The starting design is a nanobody of 118 residues, modelled with all three of its binding loops against the helices, strands and an adjoining loop of a DUF600 domain-containing protein from Bacillaceae.

Target sequence: MFSIEQIKYIYCSYEEGLISNDFFYNINGKIVERHKLNDALINVENKDDFSYDTSVVRQKAIVKIINEDIKEMIKLCKEYNREMPTEIKLVYDVKTNKLTTDYKYELVHTIDSDETASSVARRWFEQVKREHI

Starting nanobody: QVQLQESGGGLVQPGGSLRLSCAASGSTFFIIGMGWYRQVPGKERELVATIANNGRTNFADSARGRFTISRGNAKNTVYLQMNNLKPEDTAVYYCWSNRVLFLLRETWGQGTQVTVSS

Backbone model:
């Protein structure tokens, strides 16, 4: 019986008023970029011709959902006089239905002129990939 | 936005069976659970059954043993099989889903009437 295990990794940066997000996946133990989900299926027997929708339209829709939640969180933090995190890392494991989050409130990429939100997100992707050799 | 569309309600005799279906569409990527609640007029909406992405189920005591809940192969459809129905099961049944990202958000269907009567 075909079964696909999925973990979703979502990176959010909010430094100096600028929102950025990125996301990537673990599909059956393979860490893949958001446009390369089907690469994790290449050697999977009995997938019943299944493939992921990796279209730009689909990916833009996901980014929009992430940004709408970030914007609402910013609004709530202001409303309740709470500090908004500058960095959020969210990991959702579909198999266990477990969600974990990690927050930072200090500047992450802004303090280093060689860094951007994208480069920090990329470093996290590479770190996770190394941990899943 | 997630949209939930229910079907399968109707009139049935005591001891009978019904199968409710609910299809989720729209922004379903972050859904982590789906299920059913019901409401009798003048009372609060109450849990019937839920099913998580990992297949874990939860049932109200009144439903345990008589009802089963399952997801379709695409995981965006949920089914409630209701057996040995009793007049007290008469209610509007609402499909429910939640999704968790940075915020918890719930979505409700429009409801489908189930009537158990002679």
């Amino acid at each position: 019986m075909f079964s696909i295990e999925q973990i979703k990794y979502i990176y959010c940066s909010y430094e100096e008023g600028l929102i950025s997000n990125d996301f990537f996946y673990n599909i059956n133990g393979k860490i893949v970029e958001r446009h390369k989900l089907n690469d994790a299926l290449i050697n999977v027997e009995n997938k019943d011709d299944f493939s992921y929708d990796t279209s730009v339209v689909r990916q833009k829709a996901i980014v929009k959902i992430i940004n709408e939640d970030i914007k609402e969180m910013i609004k709530l933090c202001k409303e309740y006089n709470r500090e908004m995190p500058t960095e959020i890392k969210l990991v959702y494991d579909v198999k266990t239905n477990k969600l974990t989050t990690d927050y930072k409130y200090e500047l992450v990429h802004t303090i280093d002129s060689d860094e951007t939100a994208s480069s920090v997100a990329r470093r996290w992707f590479e770190q996770v990939k190394r941990e899943h050799i | 936005q997630v949209q939930l569309q229910e079907s399968g309600g109707g009139l049935v005799q005591p001891g009978g069976s019904l199968r409710l279906s609910c299809a989720a569409s729209g922004s379903t990527f972050f859904i982590i659970g789906m299920g059913w609640y019901r409401q009798v007029p003048g009372k609060e909406r109450e849990l019937v059954a839920t099913i998580a992405n990992n297949g874990r189920t939860n049932f109200a005591d009144s439903a345990r043993g008589r009802f089963t809940i399952s997801r379709g192969n695409a995981k965006n459809t949920v089914y409630l099989q209701m057996n040995n129905l009793k007049p007290e099961d008469t209610a509007v049944y609402y499909c429910w889903s939640n999704r968790v990202l940075f915020l918890l958000r719930e979505t409700w269907g429009q409801g489908t009437q189930v009537t158990v009567s002679s």

None of these binders has been made or assayed, and all structures and effects on binding are computed. Residues are numbered sequentially along each chain, not by an antibody convention.

In CDR1, the binder's F30 lies against target I10, I62, I65 and I66, while the backbone of its neighbor F29 hydrogen bonds to target K8. In CDR2, N53 hydrogen bonds to target Y92, and N54 rests on the target from K95 to N97. CDR3 sets L101 and F102 against largely hydrophobic surface and surrounds target D69, which forms salt bridges with binder R99 and R105 and hydrogen bonds with the backbone of binder F102 and L103. Each mutant is compared with its parent, the best design up to that point, and every swap is in the binder.

The first mutant combines V to M at position 100 with F to L at position 102, and its predicted affinity is higher. M100 lies against target L99, as the valine does. L102 keeps the backbone hydrogen bond to target D69 and the packing with I70, I88 and L90, but in this model trades C12 and I66 for M73. Leucine may fit this hydrophobic pocket more comfortably, or methionine may cover L99 better; the two effects cannot be separated. Both swaps are carried forward.

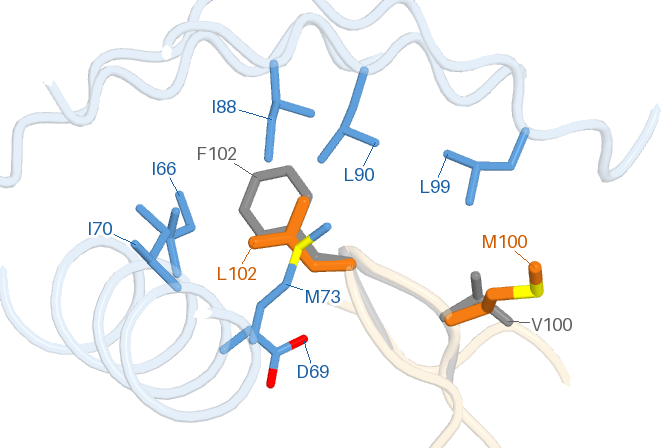
V to M at position 100 and F to L at position 102, with old side chains in gray, new ones in orange, and target residues, including D69, M73 and L99, in blue. These views use one predicted model apiece and draw its polar contacts as dashes; the discussion ignores those that don't recur across predictions.

Swapping F to D at position 29 is computed to be favorable. The phenylalanine leans on target K8, Y25 and I62. Aspartate gives up the packing with K8 and Y25, retains I62 and the backbone hydrogen bond to K8, and gains a salt bridge to target R58. A site bordered by lysine, arginine and tyrosine plausibly suits a side chain able to make polar interactions. This mutant becomes the parent.

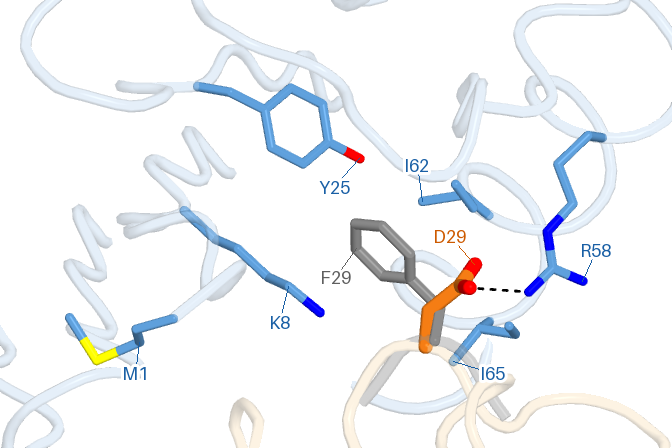
F to D at position 29, among target K8, Y25, R58 and I62.

With L to Y at position 104, the mutant scores above its parent. Neither side chain at this CDR3 position keeps a steady hold on the target, so the contacts do not explain the gain. An influence on the shape of the loop is one possibility. Y104 is kept in the new parent.

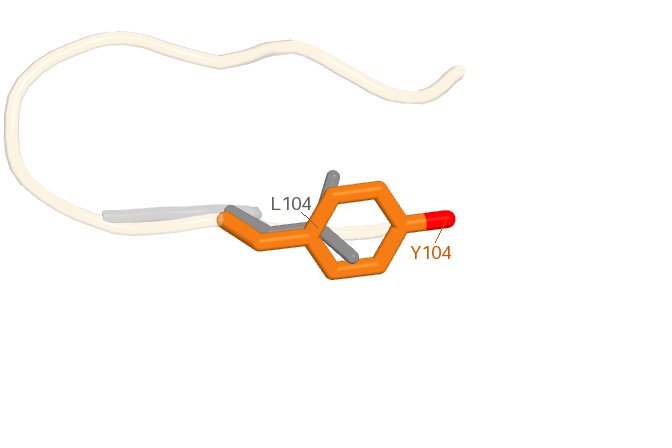
L to Y at position 104, with no target residue near enough to be drawn.

The predicted effect of G to I at position 33 is negative. Here too the interface offers no explanation, since neither version of this CDR1 residue makes lasting contact with the target. A branched side chain in place of glycine needs more room and restricts the backbone, which could disturb the nanobody itself. The parent keeps G33.

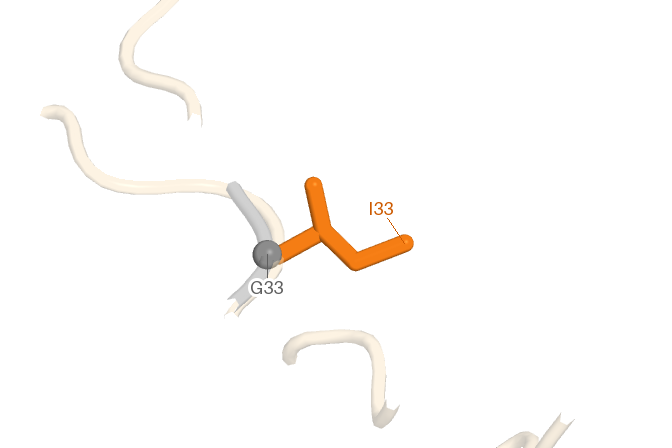
G to I at position 33, with no target residue within drawing range.

Pairing I to T at position 32 with L to D at position 103 gives a far lower predicted affinity. In the parent, I32 touches target Y92, and L103 lies along target D69, E72 and L76. The mutant cannot be placed reliably on the target, so its contacts are unknown. An aspartate beside acidic D69 and E72 would probably be repelled, and threonine offers Y92 less nonpolar surface, but either swap could be responsible. Both are dropped.

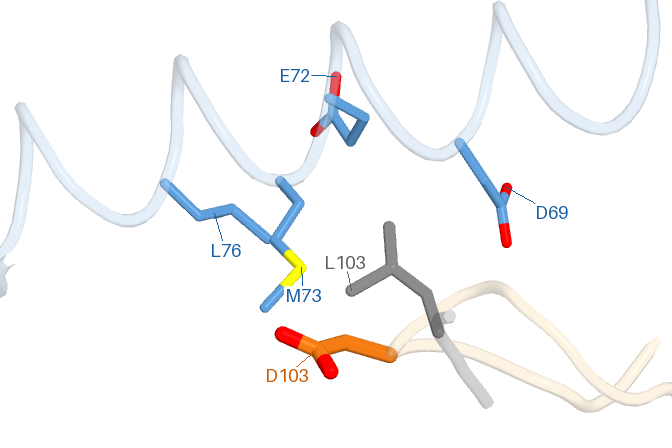
L to D at position 103, with the mutant laid onto the parent's pose beside target D69, E72, M73 and L76.

Changing L to W at position 102 is disfavored by the calculation. In the current parent, the leucine meets target C12, D69, I70, M73, I88 and L90. Tryptophan reaches I10 and I66 as well, but loses its contact with D69, including the backbone hydrogen bond, and binder L103 comes away from target L76. The large ring seems to enter the pocket at the price of displacing the loop. L102 stays.

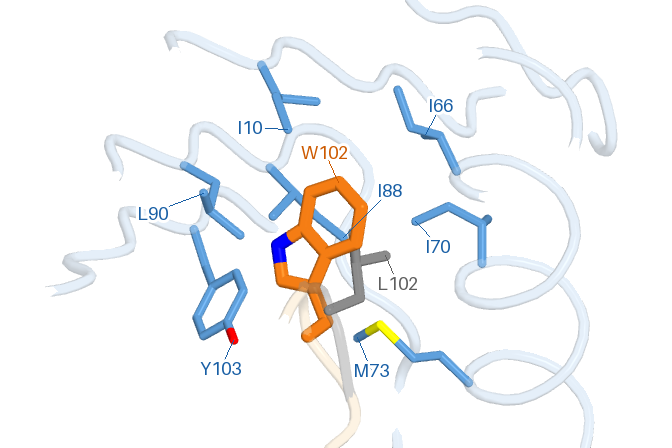
L to W at position 102, surrounded by target I10, I66, I70, M73, I88 and L90.

A mutant carrying L to Y at position 103 scores below the parent. Tyrosine still touches target D69 and E72, but lacks the leucine's contact with L76 and its backbone hydrogen bond to D69. The salt bridge from binder R105 to D69 also disappears. This suggests that accommodating the ring unsettles the polar network around D69, and the swap is not kept.

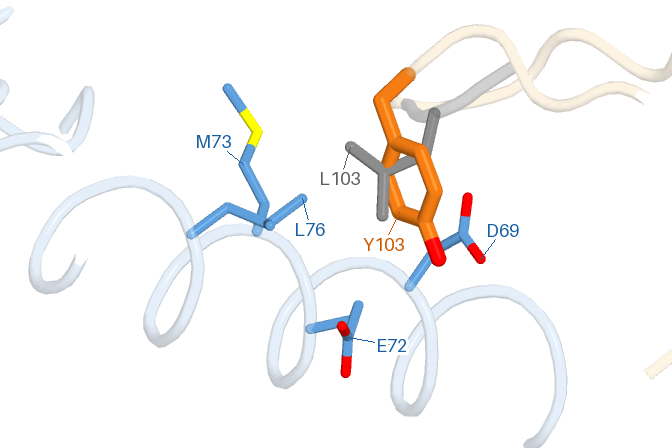
L to Y at position 103, next to target D69, E72, M73 and L76.

Going from D to E at position 29 leaves predicted affinity about the same. Glutamate preserves the aspartate's interactions with target K8, R58 and I62, and adds a salt bridge to K8 and a hydrogen bond to Y25. The added bonds bring no evident benefit, perhaps because they are offset by the cost of shedding water and ordering a longer side chain. The parent retains D29.

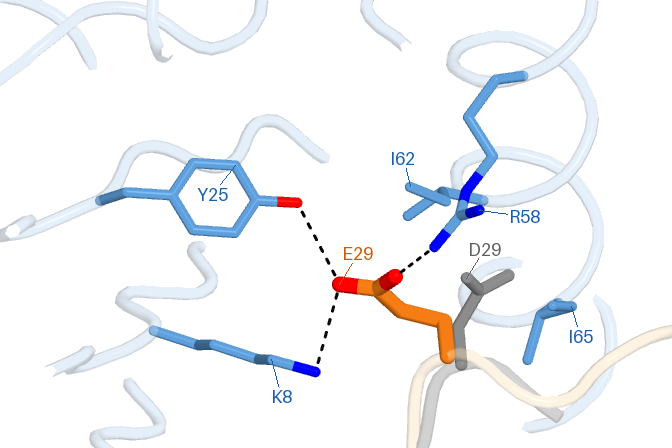
D to E at position 29, with target K8, Y25, R58 and I62.

Together, F to R at position 30 and L to Y at position 102 are computed to be strongly unfavorable. No dependable bound arrangement emerges, so any explanation rests on the parent, where F30 sits among target isoleucines and L102 occupies the hydrophobic pocket. Burying a charge at the former site or a bulky ring with a hydroxyl at the latter could be costly, though their shares are unknown. Neither swap is adopted.

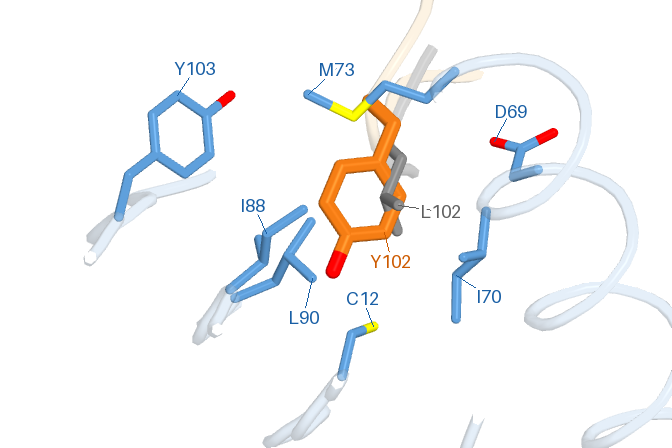
L to Y at position 102, with the mutant superimposed on the parent's pose near target C12, D69, I70, M73, I88 and L90.

For N to W at position 53, the predicted effect is large and negative. The asparagine's hydrogen bond to target Y92 is lost, and the tryptophan rests against target V94 instead. Nonpolar contact with that loop is apparently a poor substitute for a small, well placed polar group, and the bulk of the ring may add to the penalty. N53 remains.

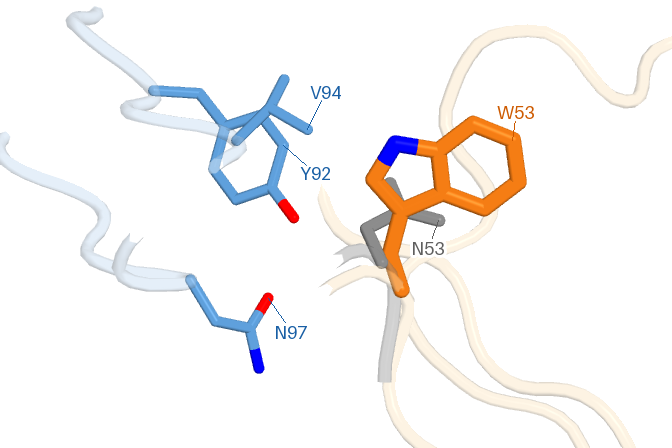
N to W at position 53, beside target Y92, V94 and N97.

Swapping L to F at both positions 101 and 102 yields a mutant that scores far below the parent. Each ring keeps the contacts of the leucine it replaces and also reaches target I10. Elsewhere, binder Q1 gains a hydrogen bond to target E68, and binder L103 touches target M73. Binder F30, however, leaves target I65 and I66 and picks up K8, which suggests that the new rings crowd it out of place. Phenylalanine at 102 coexists with the original F30 contacts in the starting design, so the trouble may lie with F101 or with the combination. Both leucines are retained.

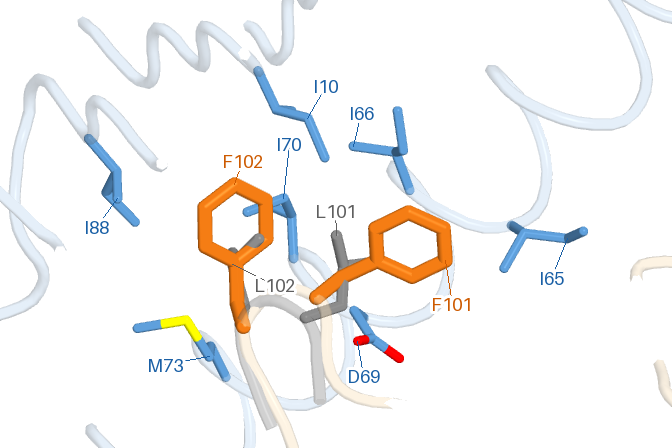
L to F at positions 101 and 102, with target I10, I65, I66, D69, I70 and M73.

The swap of L to M at position 103 is computed to be roughly neutral. Methionine maintains the backbone hydrogen bond to target D69 and the packing with D69, E72 and L76. It also reaches target M73, while binder L102 loses touch with target C12. A flexible nonpolar chain appears to do much the same job as leucine, and the parent is unchanged.

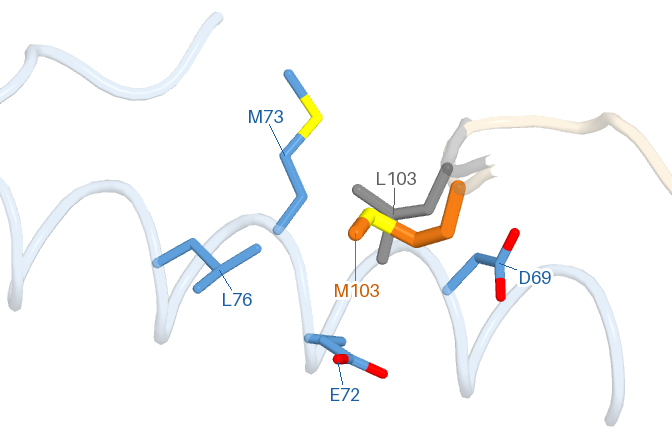
L to M at position 103, alongside target D69, E72, M73 and L76.

With F to V at position 30, predicted affinity is much lower. Where phenylalanine spans target I10, I62, I65 and I66, valine only grazes K8. The losses spread to the other loops: binder L101 parts from target I66 and D69, and binder N54 loses its hydrogen bond to the backbone of target K95. Since this swap is made alone, it points to F30 as an anchor that helps seat the whole nanobody. The phenylalanine stays.

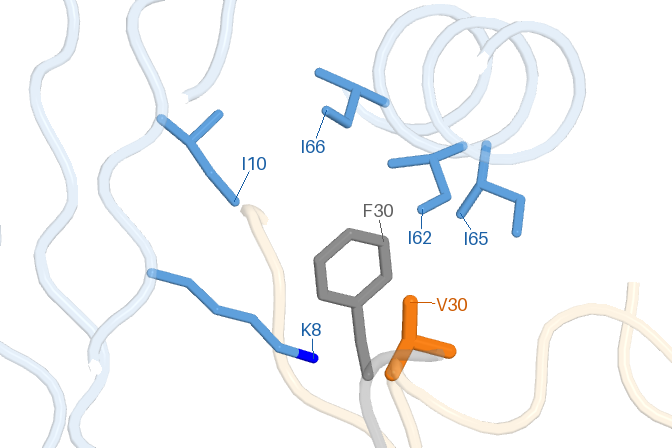
F to V at position 30, with target K8, I10, I62, I65 and I66.

The calculation strongly disfavors N to F at position 54. In the parent, the asparagine hydrogen bonds to the backbone of target K95 and lies against K95 and N97. Phenylalanine touches V94 and K95 but cannot supply that bond, and a new contact between binder F30 and target K8 does not make up the difference. As at position 53, a compact polar side chain seems better matched to this edge of the target. N54 is kept.

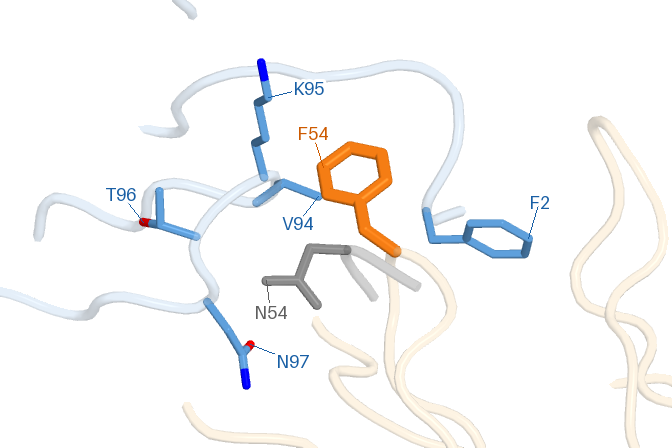
N to F at position 54, near target V94, K95, T96 and N97.

A mutant with D to Y at position 29 and L to I at position 103 scores about level with the parent. Y29 gives up the salt bridge to target R58, but keeps the backbone bond to K8, lies against K8, Y25 and I62, and hydrogen bonds to Y25. I103 preserves the backbone bond to target D69 and exchanges L76 for M73, while binder L102 loses target C12. The tyrosine's hydrogen bond, which phenylalanine lacks, may stand in for the salt bridge, although opposing effects of the two swaps could also cancel. Neither is carried forward.

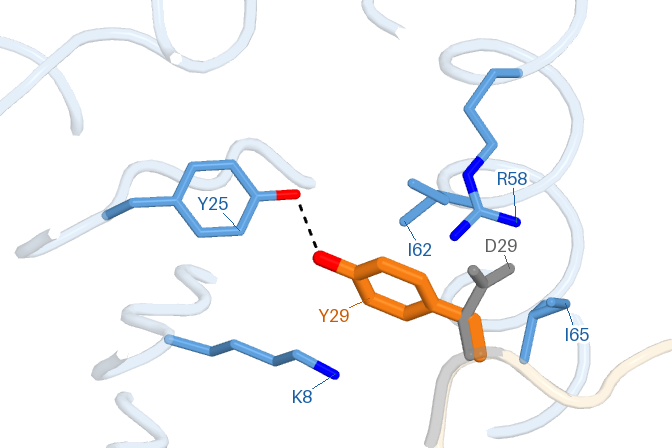
D to Y at position 29, among target K8, Y25, R58 and I62.

The best design overall therefore carries F to D at position 29, V to M at position 100, F to L at position 102 and L to Y at position 104. Its predicted affinity is far higher than that of the starting design, and its interface is modelled with confidence.

Final nanobody: QVQLQESGGGLVQPGGSLRLSCAASGSTDFIIGMGWYRQVPGKERELVATIANNGRTNFADSARGRFTISRGNAKNTVYLQMNNLKPEDTAVYYCWSNRMLLLYRETWGQGTQVTVSS

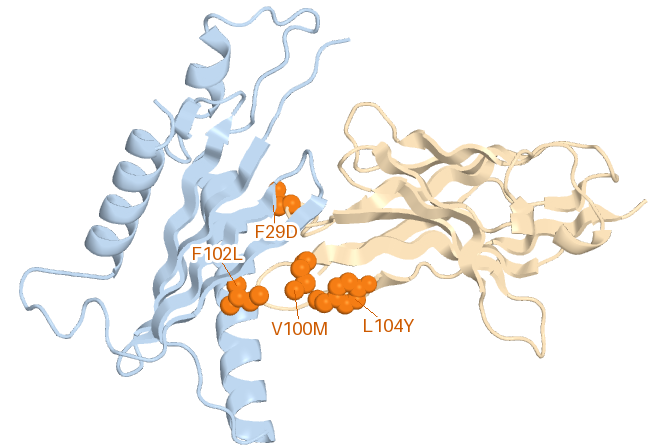
The whole final complex, with the target in pale blue, the binder in pale orange, and side chains that differ from the start as orange spheres.

Against this target, the predictions favor a hydrophobic center held in place by specific polar bonds. The center is binder F30, whose large nonpolar ring covers the target's isoleucine patch, together with leucines at 101 and 102. Target D69 is best served by salt bridges from binder R99 and R105 and by backbone hydrogen bonds from positions 102 and 103, with an aliphatic side chain such as leucine or methionine at 103. At the edges, the calculation prefers asparagines at 53 and 54, and at 29 a side chain capable of polar bonding, with aspartate and glutamate about equal. M100 is supported only in company with L102, and Y104 helps for reasons the contacts do not reveal.

The predictions disfavor shrinking F30 to valine, enlarging G33 to isoleucine, and putting aromatic rings in place of the CDR2 asparagines or the leucines from 101 to 103. Arginine at 30 and aspartate at 103 are also suspect, though each appears only alongside another swap. Extra contact is not expected to help when it comes at the expense of the seating of binder F30 or the bonds to target D69.